The surface this antibody Fv covered on its target, a ribonuclease UK114-like protein, was a patch of helices and adjoining loops, with charged side chains set among aromatic and aliphatic ones. All structures were computed, and each verdict on binding was a prediction rather than a measurement.

Target: MFFVAEIKGIATDNAPEALGPYSQGIIANNILYVSGSLGLIPKTGELISDDVGEQTEQALKNVGAILRAGGADYDRVVKTTIMLANVADFTLVNEIYAKYFPNSPAPARSTFAAGALPKNAKIEIDAIAVL

Starting binder: VH: EVQLQESGPSLVKPSQTLSLTCSVTGDSISDGFWSWIRKFPGNKLEYMGYIRSSGSTKYHPSLKSRISITRDTSKNQHYLQLSSVTTEDTATYYCANDFGYYWGEGTLVTVSA VL: DIVLTQSPATLSVTPGDSVSLSCRASQSVLTSLHWYQQKSHESPRLLIKYAKTLKSGIPSRFSGSGSGTDFTLSINSVETEDFGMYFCQQSLKMPYTFGGGTKLEIK

The predicted pose of the binder on its target:
């Protein structure tokens, strides 16, 4: 029997609309890839505020919405990437992040400063989860 | 826009189970953290625990043997059960949303024979 | 458990005064310290989250500072609507705990 992996797009109204050539999420081989999420309000596509703490909370909620739409949740995430406009925000972002990933083992993670982010955002977070 | 409202009996006898309902409007409980907090006479506040979007819970260690927080996403409600109550459980009980930090109006529960 | 000690227990002021309320933690809570206001017969309302972040809709006369073990809530030019109880809360480690409160009252 020959197996061919399917690629499934994931979309939900509970996360900001994808306004470009990308999907909110993609499933292949029982792995869910979540696109980088900004602290945007799902209905309007506008940043929740200029505050990095509020943007972090909203970005993580947007990641969560896409995870659930794909049949996962935060506890199935195995890798995250955190992109910061300013490295000085790391401590606060990390404290908020920890509330969403409290279990052991924690997801693998990369964190770095990006110089600039879309929509002049202060944070962007992506995730990879196993189904 | 998020509104939370507690409901349930205001008087419970010792050794019985205290049961409260939190009804949520303006947001879905399928997302976020949903918690119970109580305020004792004398203004002492105690964080009792929460339930997450996944259905997993985390409780105050001193309550762990007596507390249960559950939810019904189809009714957009979450629930507190506290078993084997004593007069020391007399308090105003609040439900809250930790992500938005919104609180219900609170409901006084008196534990008395 | 992480103990939060608030001081003073009562603070009597005249509207227009500027005040500072203290919250001290028994061990570091990093920046996971939040401030609530509770007026008579009302539910608590969040003022400041994560030590310094003003919640949307809260007047700018409120501000927070500190990290680690020492935190301050400042009210610049107290208004009559500000009188009531103020509580700090830590959310770093379960059980999450509250301070004993500071009562802000009219002189």
């Amino acid at each position: 029997m020959f197996f061919v992996a399917e690629i499934k797009g994931i979309a939900t109204d509970n996360a900001p609309e994808a306004l470009g050539p990308y999907s909110q999420g993609i499933i292949a081989n029982n792995i869910l890839y979540v696109s980088g999420s900004l602290g945007l309000i799902p209905k309007t596509g506008e940043l929740i505020s200029d505050d990095v703490g509020e943007q972090t909370e909203q970005a993580l909620k947007n990641v969560g919405a896409i995870l659930r739409a794909g049949g996962a949740d935060y506890d199935r995430v195995v890798k995250t990437t955190i992109m910061l406009a300013n490295v000085a925000d790391f401590t606060l972002v990390n404290e908020i992040y920890a509330k969403y990933f409290p279990n052991s083992p924690a997801p693998a993670r990369s964190t770095f400063a990006a110089g600039a982010l879309p929509k002049n955002a202060k944070i962007e977070i992506d995730a990879i989860a196993v189904l | 826009e998020v509104q939370l409202q507690e409901s349930g009996p205001s008087l419970v006898k010792p050794s019985q189970t205290l049961s409260l309902t939190c009804s949520v409007t303006g947001d879905s409980i399928s997302d976020g953290f949903w918690s119970w907090i109580r305020k004792f006479p004398g203004n002492k506040l105690e964080y009792m625990g929460y339930i997450r979007s996944s259905g997993s819970t985390k409780y105050h260690p001193s309550l762990k043997s007596r507390i249960s927080i559950t939810r019904d996403t189809s009714k957009n409600q979450h629930y507190l059960q506290l078993s084997s109550v004593t007069t020391e459980d007399t308090a105003t009980y609040y439900c809250a949303n930790d992500f938005g930090y919104y609180w219900g109006e609170g409901t006084l529960v008196t534990v008395s024979a | 458990d992480i103990v939060l000690t608030q001081s003073p227990a009562t603070l009597s002021v005249t509207p227009g005064d500027s005040v500072s309320l203290s919250c001290r933690a028994s061990q570091s809570v990093l920046t996971s310290l939040h401030w609530y206001q509770q007026k008579s017969h009302e539910s608590p309302r969040l003022l400041i989250k994560y030590a310094k972040t003003l919640k949307s809709g809260i007047p700018s006369r409120f501000s927070g500072s500190g990290s680690g073990t020492d935190f301050t809530l400042s009210i610049n030019s107290v208004e009559t609507e500000d009188f009531g109880m103020y509580f700090c809360q830590q959310s770093l480690k379960m059980p999450y705990t509250f301070g004993g409160g500071t009562k802000l009252e009219i002189k």

Numbering runs sequentially along each chain, not by an antibody scheme. Binder residues are marked heavy-chain or light-chain, and unmarked residues belong to the target. At the start, the heavy chain met R68, D73 and Y100, while the light chain stretched from D51, E54 and E57 across to E95 and K99.

Step 1 made heavy-chain S30W and D31Q in CDR-H1, which rendered the binder stickier in the model. The serine had only grazed R68, whereas tryptophan lay against N14, A65 and R68. Position 31 traded a salt bridge with R68 for a hydrogen bond to the K61 backbone. The added buried surface may have outweighed an exposed ion pair, though neither mutation was tried alone. The pair became the running best.

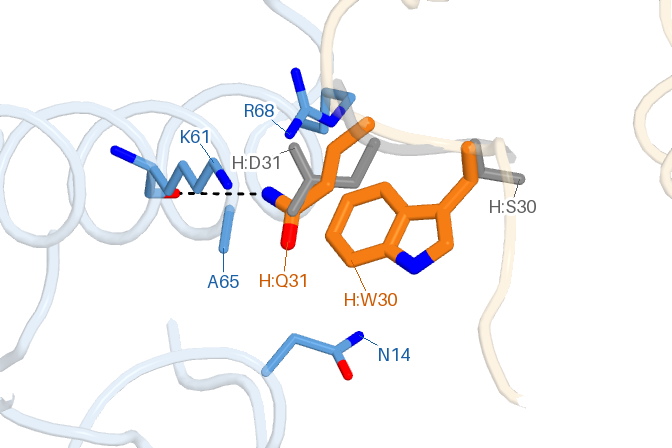
Heavy-chain S30W and D31Q with target N14, K61, A65 and R68, with old side chains in gray, new ones in orange and target residues in blue. Each close-up shows one of several predicted models, with close polar atoms joined by dashes; some don't hold up in repeat predictions, and the text doesn't count them.

Step 2 combined heavy-chain Q31N and F33H in CDR-H1 with R52L in CDR-H2, and the change seemed to help predicted binding. The shorter amide at 31 hydrogen-bonded to R68 instead of K61. Histidine kept phenylalanine's contact with K99 and Y100 and added a hydrogen bond to the K99 backbone. Leucine gave up arginine's bond to the Y100 backbone and nestled against Y100 and P102, rings that plausibly suited a nonpolar neighbor.

Nearby, heavy-chain Y50 engaged K99, and heavy-chain W30 left N14 and A65 while gaining a backbone hydrogen bond to R68. All three mutations were carried forward, with the credit undivided.

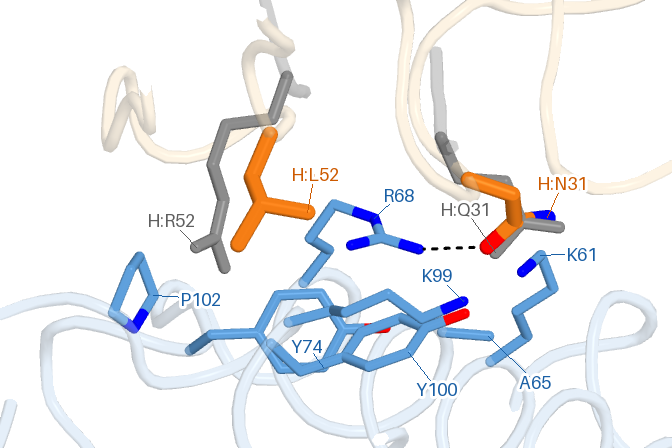
Heavy-chain R52L and Q31N with target K61, R68, Y74, Y100 and P102.

After step 3, heavy-chain L52V with F99L in CDR-H3, the binder was expected to bind much as before. Valine no longer reached Y100 and P102. At 99, phenylalanine had held no lasting contact, and leucine only brushed E57 and K99. The contacts did not explain why the lost packing cost so little. The running best stayed.

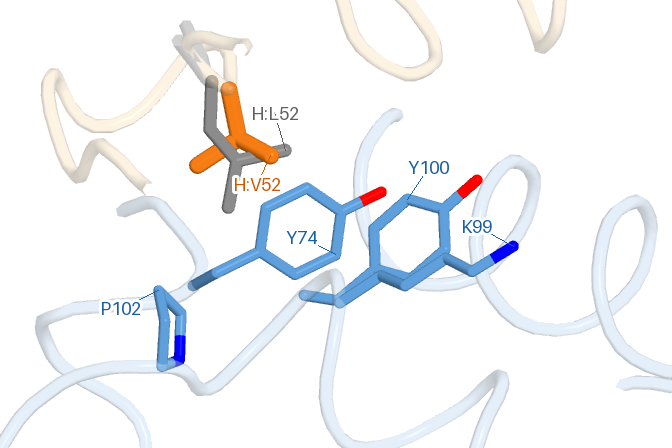
Heavy-chain L52V with target Y74, K99, Y100 and P102.

Step 4 introduced heavy-chain H33R and, in CDR-H3, Y101W, a large setback for predicted binding. Arginine kept the bond to the K99 backbone but lost Y100. Tryptophan, replacing a tyrosine with no settled partner, skimmed E57 and K99. The binder shifted, separating heavy-chain Y50 from K99 and heavy-chain L52 from Y100. A long cation beside a lysine, extra bulk in CDR-H3, or both may have disturbed the fit. Neither was kept.

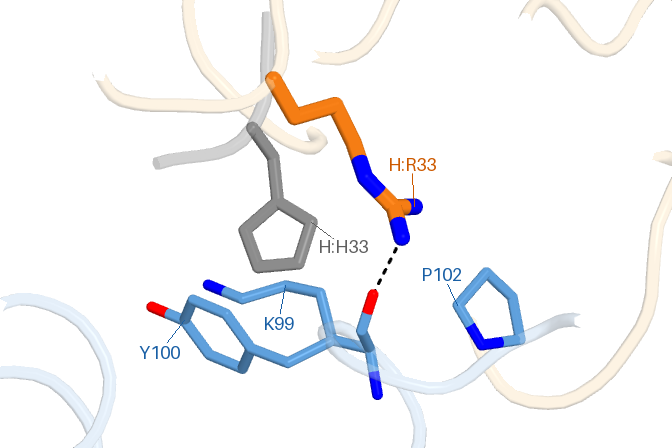
Heavy-chain H33R with target K99, Y100 and P102.

In step 5 the binder took on heavy-chain N31W and light-chain Y50R in CDR-L2, and its modelled engagement was badly impaired. Tryptophan replaced the hydrogen bond to R68 with packing against K61 and R68. The light-chain tyrosine had lain across D51, G53, E54, E57 and I96, hydrogen-bonding to E57. Arginine formed salt bridges with those acids but lost I96. Exposed salt bridges must pay for displacing water, so they may have been a poor substitute for a fitted ring, although the tryptophan could share the blame. Both were dropped.

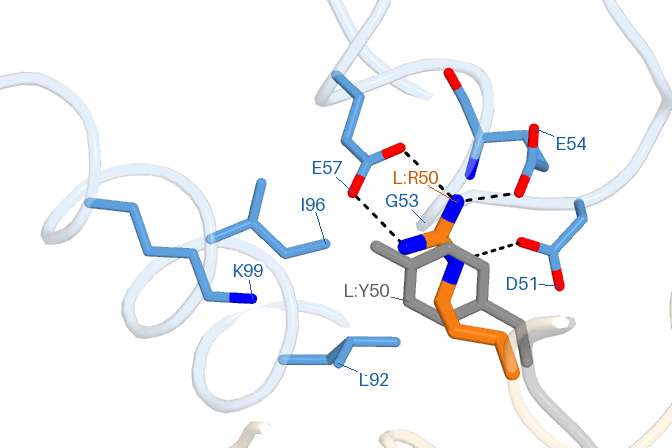
Light-chain Y50R with target D51, G53, E54, E57 and I96.

Step 6, heavy-chain Y50E in CDR-H2, left the binder far less sticky by prediction. The tyrosine had rested against K99 and bonded to its backbone. With glutamate, the complex could not be modelled reliably, so there were no new contacts to read. An acid near a lysine looks attractive, but this one probably put charge where a ring was needed. It was discarded.

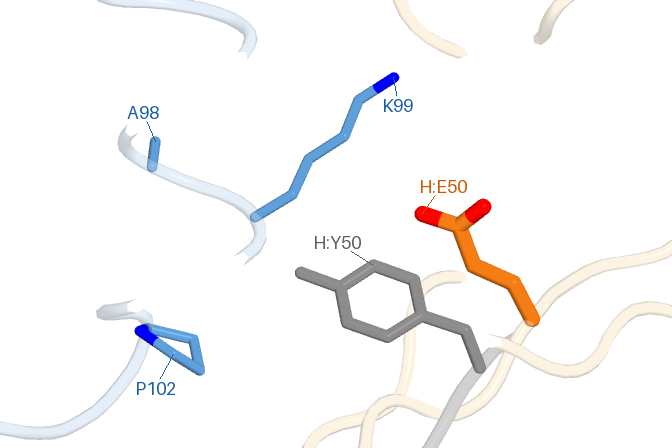
Heavy-chain Y50E with target A98, K99 and P102.

Step 7 paired heavy-chain Y50F with light-chain S32G in CDR-L1, and this appeared to help in the calculations. Phenylalanine, lacking the hydroxyl, lost the bond to the K99 backbone and kept only a light touch on that residue. Glycine grazed L92, just as serine had. The contacts offered no clear reason for the gain. This became the running best.

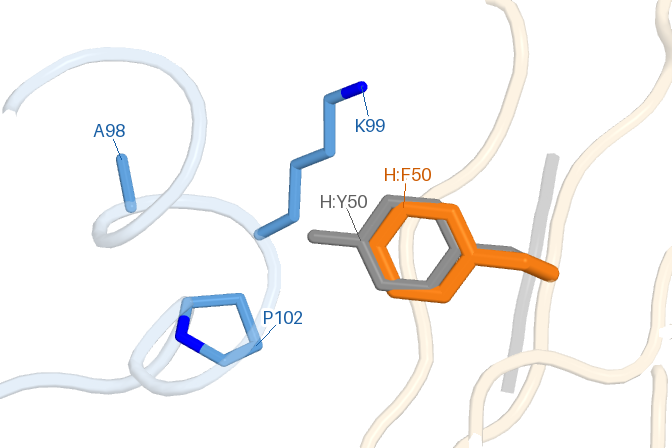
Heavy-chain Y50F with target A98, K99 and P102.

After step 8, the reversion light-chain G32S, the binder was predicted to bind more loosely. Serine and its neighbor light-chain T31 now hydrogen-bonded to E95, but light-chain L30 moved from L92 to E95, and light-chain Y50 lost G53 and E54. Glycine may have let the light chain settle into packing worth more than those hydrogen bonds, and it was retained.

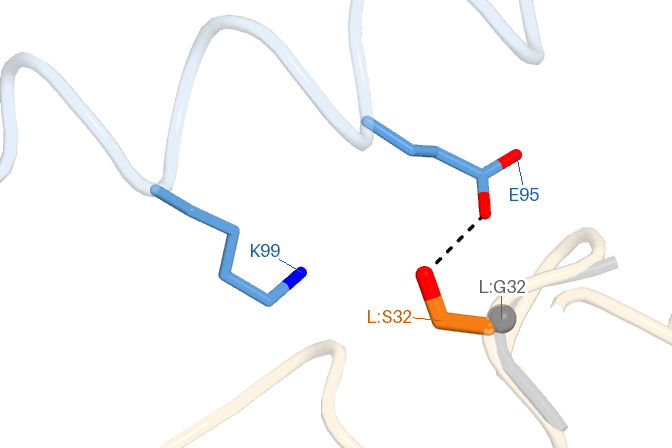
Light-chain G32S with target E95 and K99, the old binder laid onto the new pose.

Step 9 put heavy-chain S53Y into CDR-H2, a major setback in the model. Serine had hydrogen-bonded to both R68 and D73. Tyrosine instead lay against Y74, Y100 and P102 and bonded to the Y100 backbone. The binder shifted, heavy-chain H33 and L52 lost Y100, and heavy-chain S54 lost its backbone bond to D73. The ring was probably too large for a snug polar site, so serine stayed.

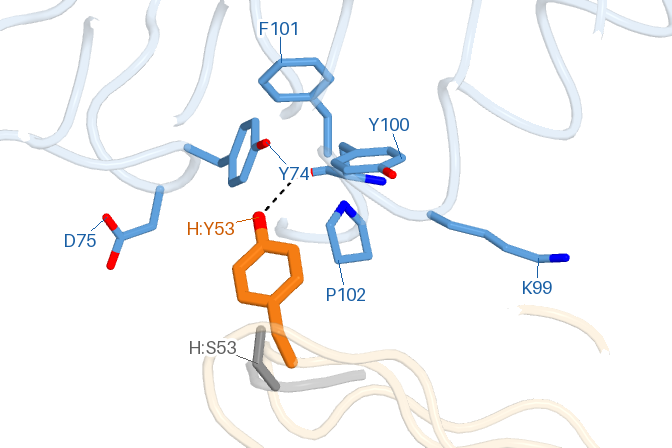
Heavy-chain S53Y with target Y74, Y100 and P102, the old binder laid onto the new pose.

With heavy-chain S54Y in CDR-H2 and light-chain Y50H in step 10, predicted engagement was severely impaired. The serine had sat against D73 and D75, its backbone bonded to D73, while the light-chain tyrosine had covered the acidic patch around E54 and E57. No trustworthy arrangement emerged for the mutant. Crowding at D73 or a smaller ring over the acids could each have been responsible, and both mutations were set aside.

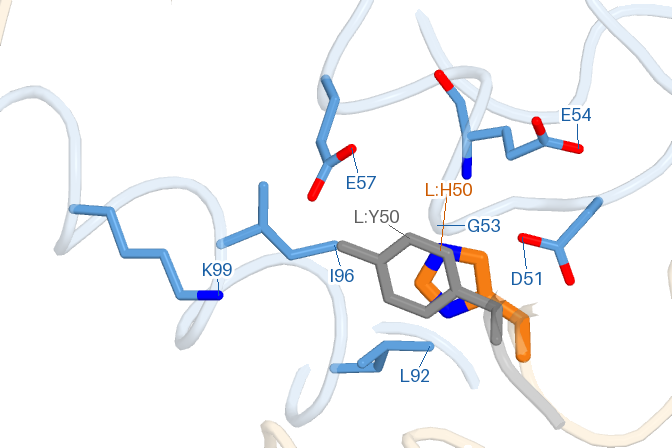
Light-chain Y50H with target D51, G53, E54, E57 and I96.

Step 11, the reversion heavy-chain F50Y, made the modelled binder no more or less sticky. The restored hydroxyl brought back the bond to the K99 backbone along with closer packing, and heavy-chain N31 bonded to R68. Since either ring served, the gain in step 7 most likely came from light-chain G32, in agreement with step 8. The running best kept phenylalanine.

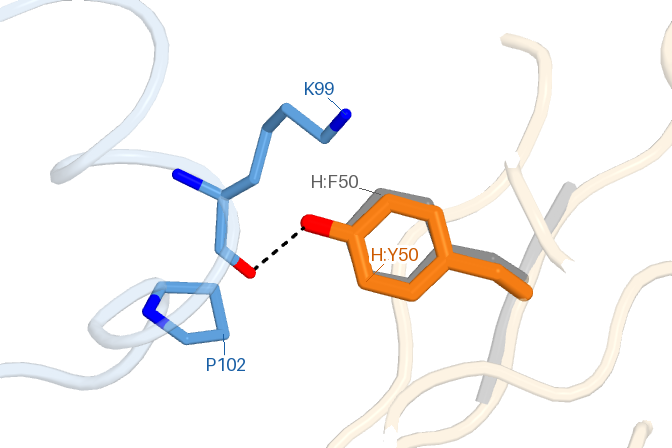
Heavy-chain F50Y with target K99 and P102.

Step 12 tried heavy-chain Y101R with light-chain G32A, which seemed to do nothing for predicted binding. Where tyrosine had lacked a partner, arginine formed a salt bridge with E54 but also came near the like-charged K61, so attraction and repulsion may have cancelled. Alanine skimmed L92 as glycine had. The running best was unchanged.

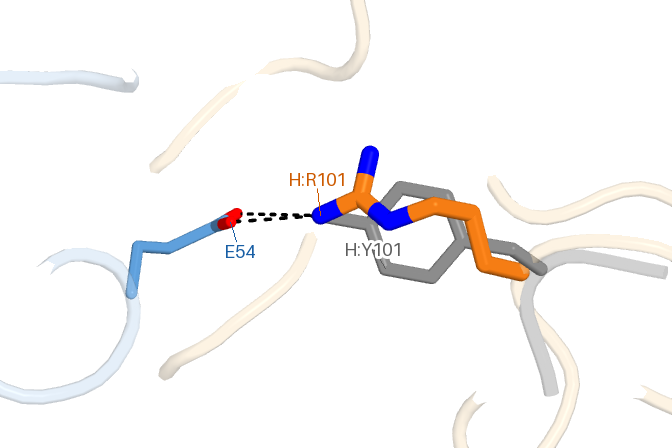
Heavy-chain Y101R with target E54.

After step 13, light-chain Y96I in CDR-L3, the binder was expected to bind tighter. Tyrosine had leaned on K99, while isoleucine made no persistent target contact. The new contacts lay elsewhere: light-chain L92 made a backbone hydrogen bond to K99, heavy-chain F50 reached P102, and heavy-chain L52 reached Y74, although light-chain T53 left E54. Removing the ring probably gave both chains room to close around the K99 region. This became the running best.

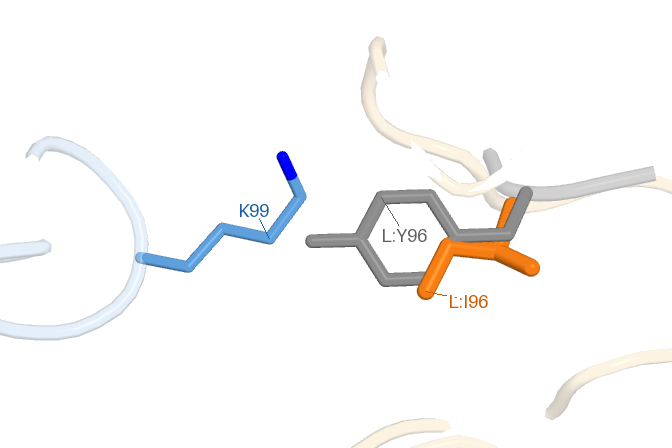
Light-chain Y96I with target K99.

Step 14 brought in heavy-chain H33F and L52I, a setback for computed binding. Phenylalanine still lay against K99 and Y100 but could not make histidine's hydrogen bond to the K99 backbone. Isoleucine, which branches closer to the main chain, only skimmed Y74 and Y100, and both it and heavy-chain F50 lost P102. Valine had been tolerated at 52 in step 3, which hints at the missing hydrogen bond as the cause, but that was a different background. The pair was dropped.

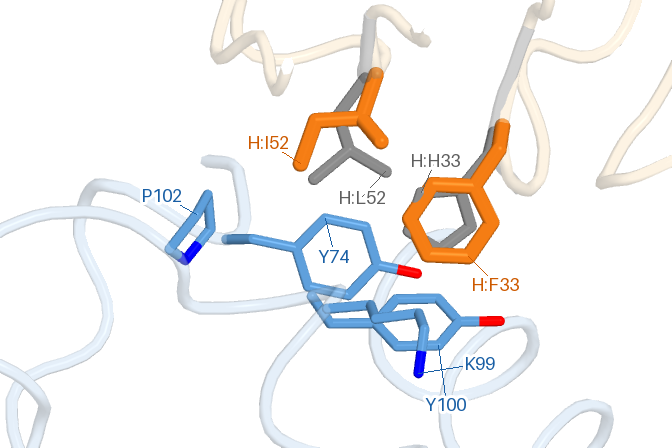
Heavy-chain L52I and H33F with target Y74, K99, Y100 and P102.

In step 15 the binder took on light-chain T31S and G32K in CDR-L1 together with light-chain Y50R, and its expected engagement fell sharply. Positions 31 and 32 lost their faint contact with L92. The binder adopted a different pose, with arginine bonding to the T44 backbone and pairing with E46, close to the like-charged K119. Losing the ring while adding a long side chain at 32 plausibly unseated the light chain. None of the three was kept.

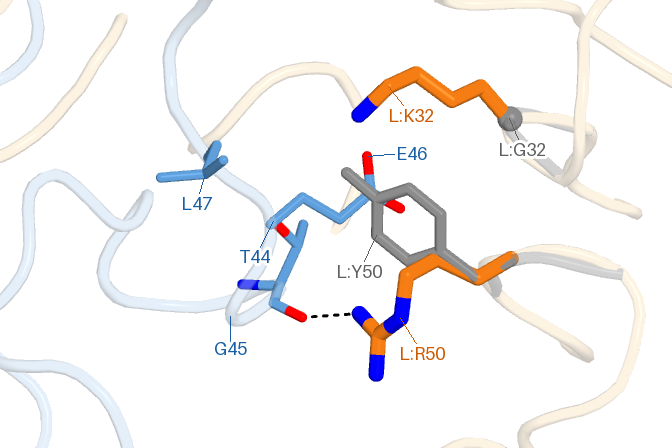
Light-chain Y50R and G32K with target T44, G45, E46 and L47, the old binder laid onto the new pose.

Step 16, heavy-chain L52I with S53Y, rendered the binder much less sticky in the model. Isoleucine again gave up most of leucine's contact with Y74, Y100 and P102. Tyrosine leaned on R68 this time, but once more lost serine's hydrogen bonds to R68 and D73. Given step 9, the tyrosine was the likelier main cause, and the running best stood.

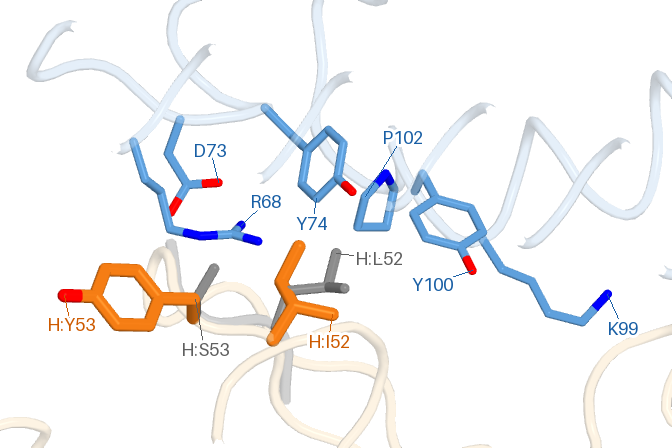
Heavy-chain L52I and S53Y with target R68, D73, Y74, Y100 and P102.

The best design overall came from step 13, with a confidently modelled interface and far better predicted binding than the start. It carried heavy-chain S30W, D31N, F33H, Y50F and R52L, plus light-chain S32G and Y96I.

Final binder: VH: EVQLQESGPSLVKPSQTLSLTCSVTGDSIWNGHWSWIRKFPGNKLEYMGFILSSGSTKYHPSLKSRISITRDTSKNQHYLQLSSVTTEDTATYYCANDFGYYWGEGTLVTVSA VL: DIVLTQSPATLSVTPGDSVSLSCRASQSVLTGLHWYQQKSHESPRLLIKYAKTLKSGIPSRFSGSGSGTDFTLSINSVETEDFGMYFCQQSLKMPITFGGGTKLEIK

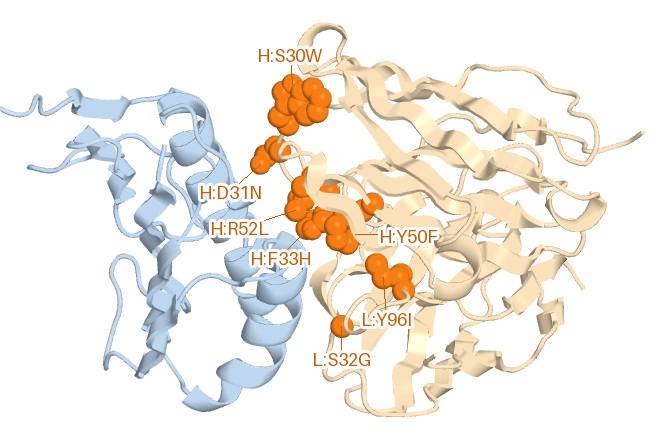
The whole final complex, with the target in pale blue, the binder in pale orange and side chains that differ from the start as orange spheres.

For this target, the predictions favored a close fit around K99, Y100 and P102: histidine at heavy-chain 33 to bond to the K99 backbone, either aromatic ring at heavy-chain 50, and an aliphatic residue such as leucine at heavy-chain 52. Isoleucine in place of tyrosine at light-chain 96 apparently left room for backbone bonds from light-chain S91 and L92 to K99. At R68 and D73, they favored small serines at heavy-chain 53 and 54, alongside heavy-chain W30 and N31, which arrived only in combinations.

Over the acidic patch from D51 to E57, the favored residue was tyrosine at light-chain 50, with glycine or perhaps alanine at light-chain 32. Salt bridges from heavy-chain D98 to K61, light-chain K49 to E57 and light-chain K93 to E95 completed the model, though none was tested. The predictions argued against an acid at heavy-chain 50, bulk at heavy-chain 53 and serine at light-chain 32 and, less cleanly, against arginine at heavy-chain 33, bulk at heavy-chain 54 or replacing light-chain Y50. New salt bridges and hydrogen bonds were not favored when they came at the expense of the existing fit.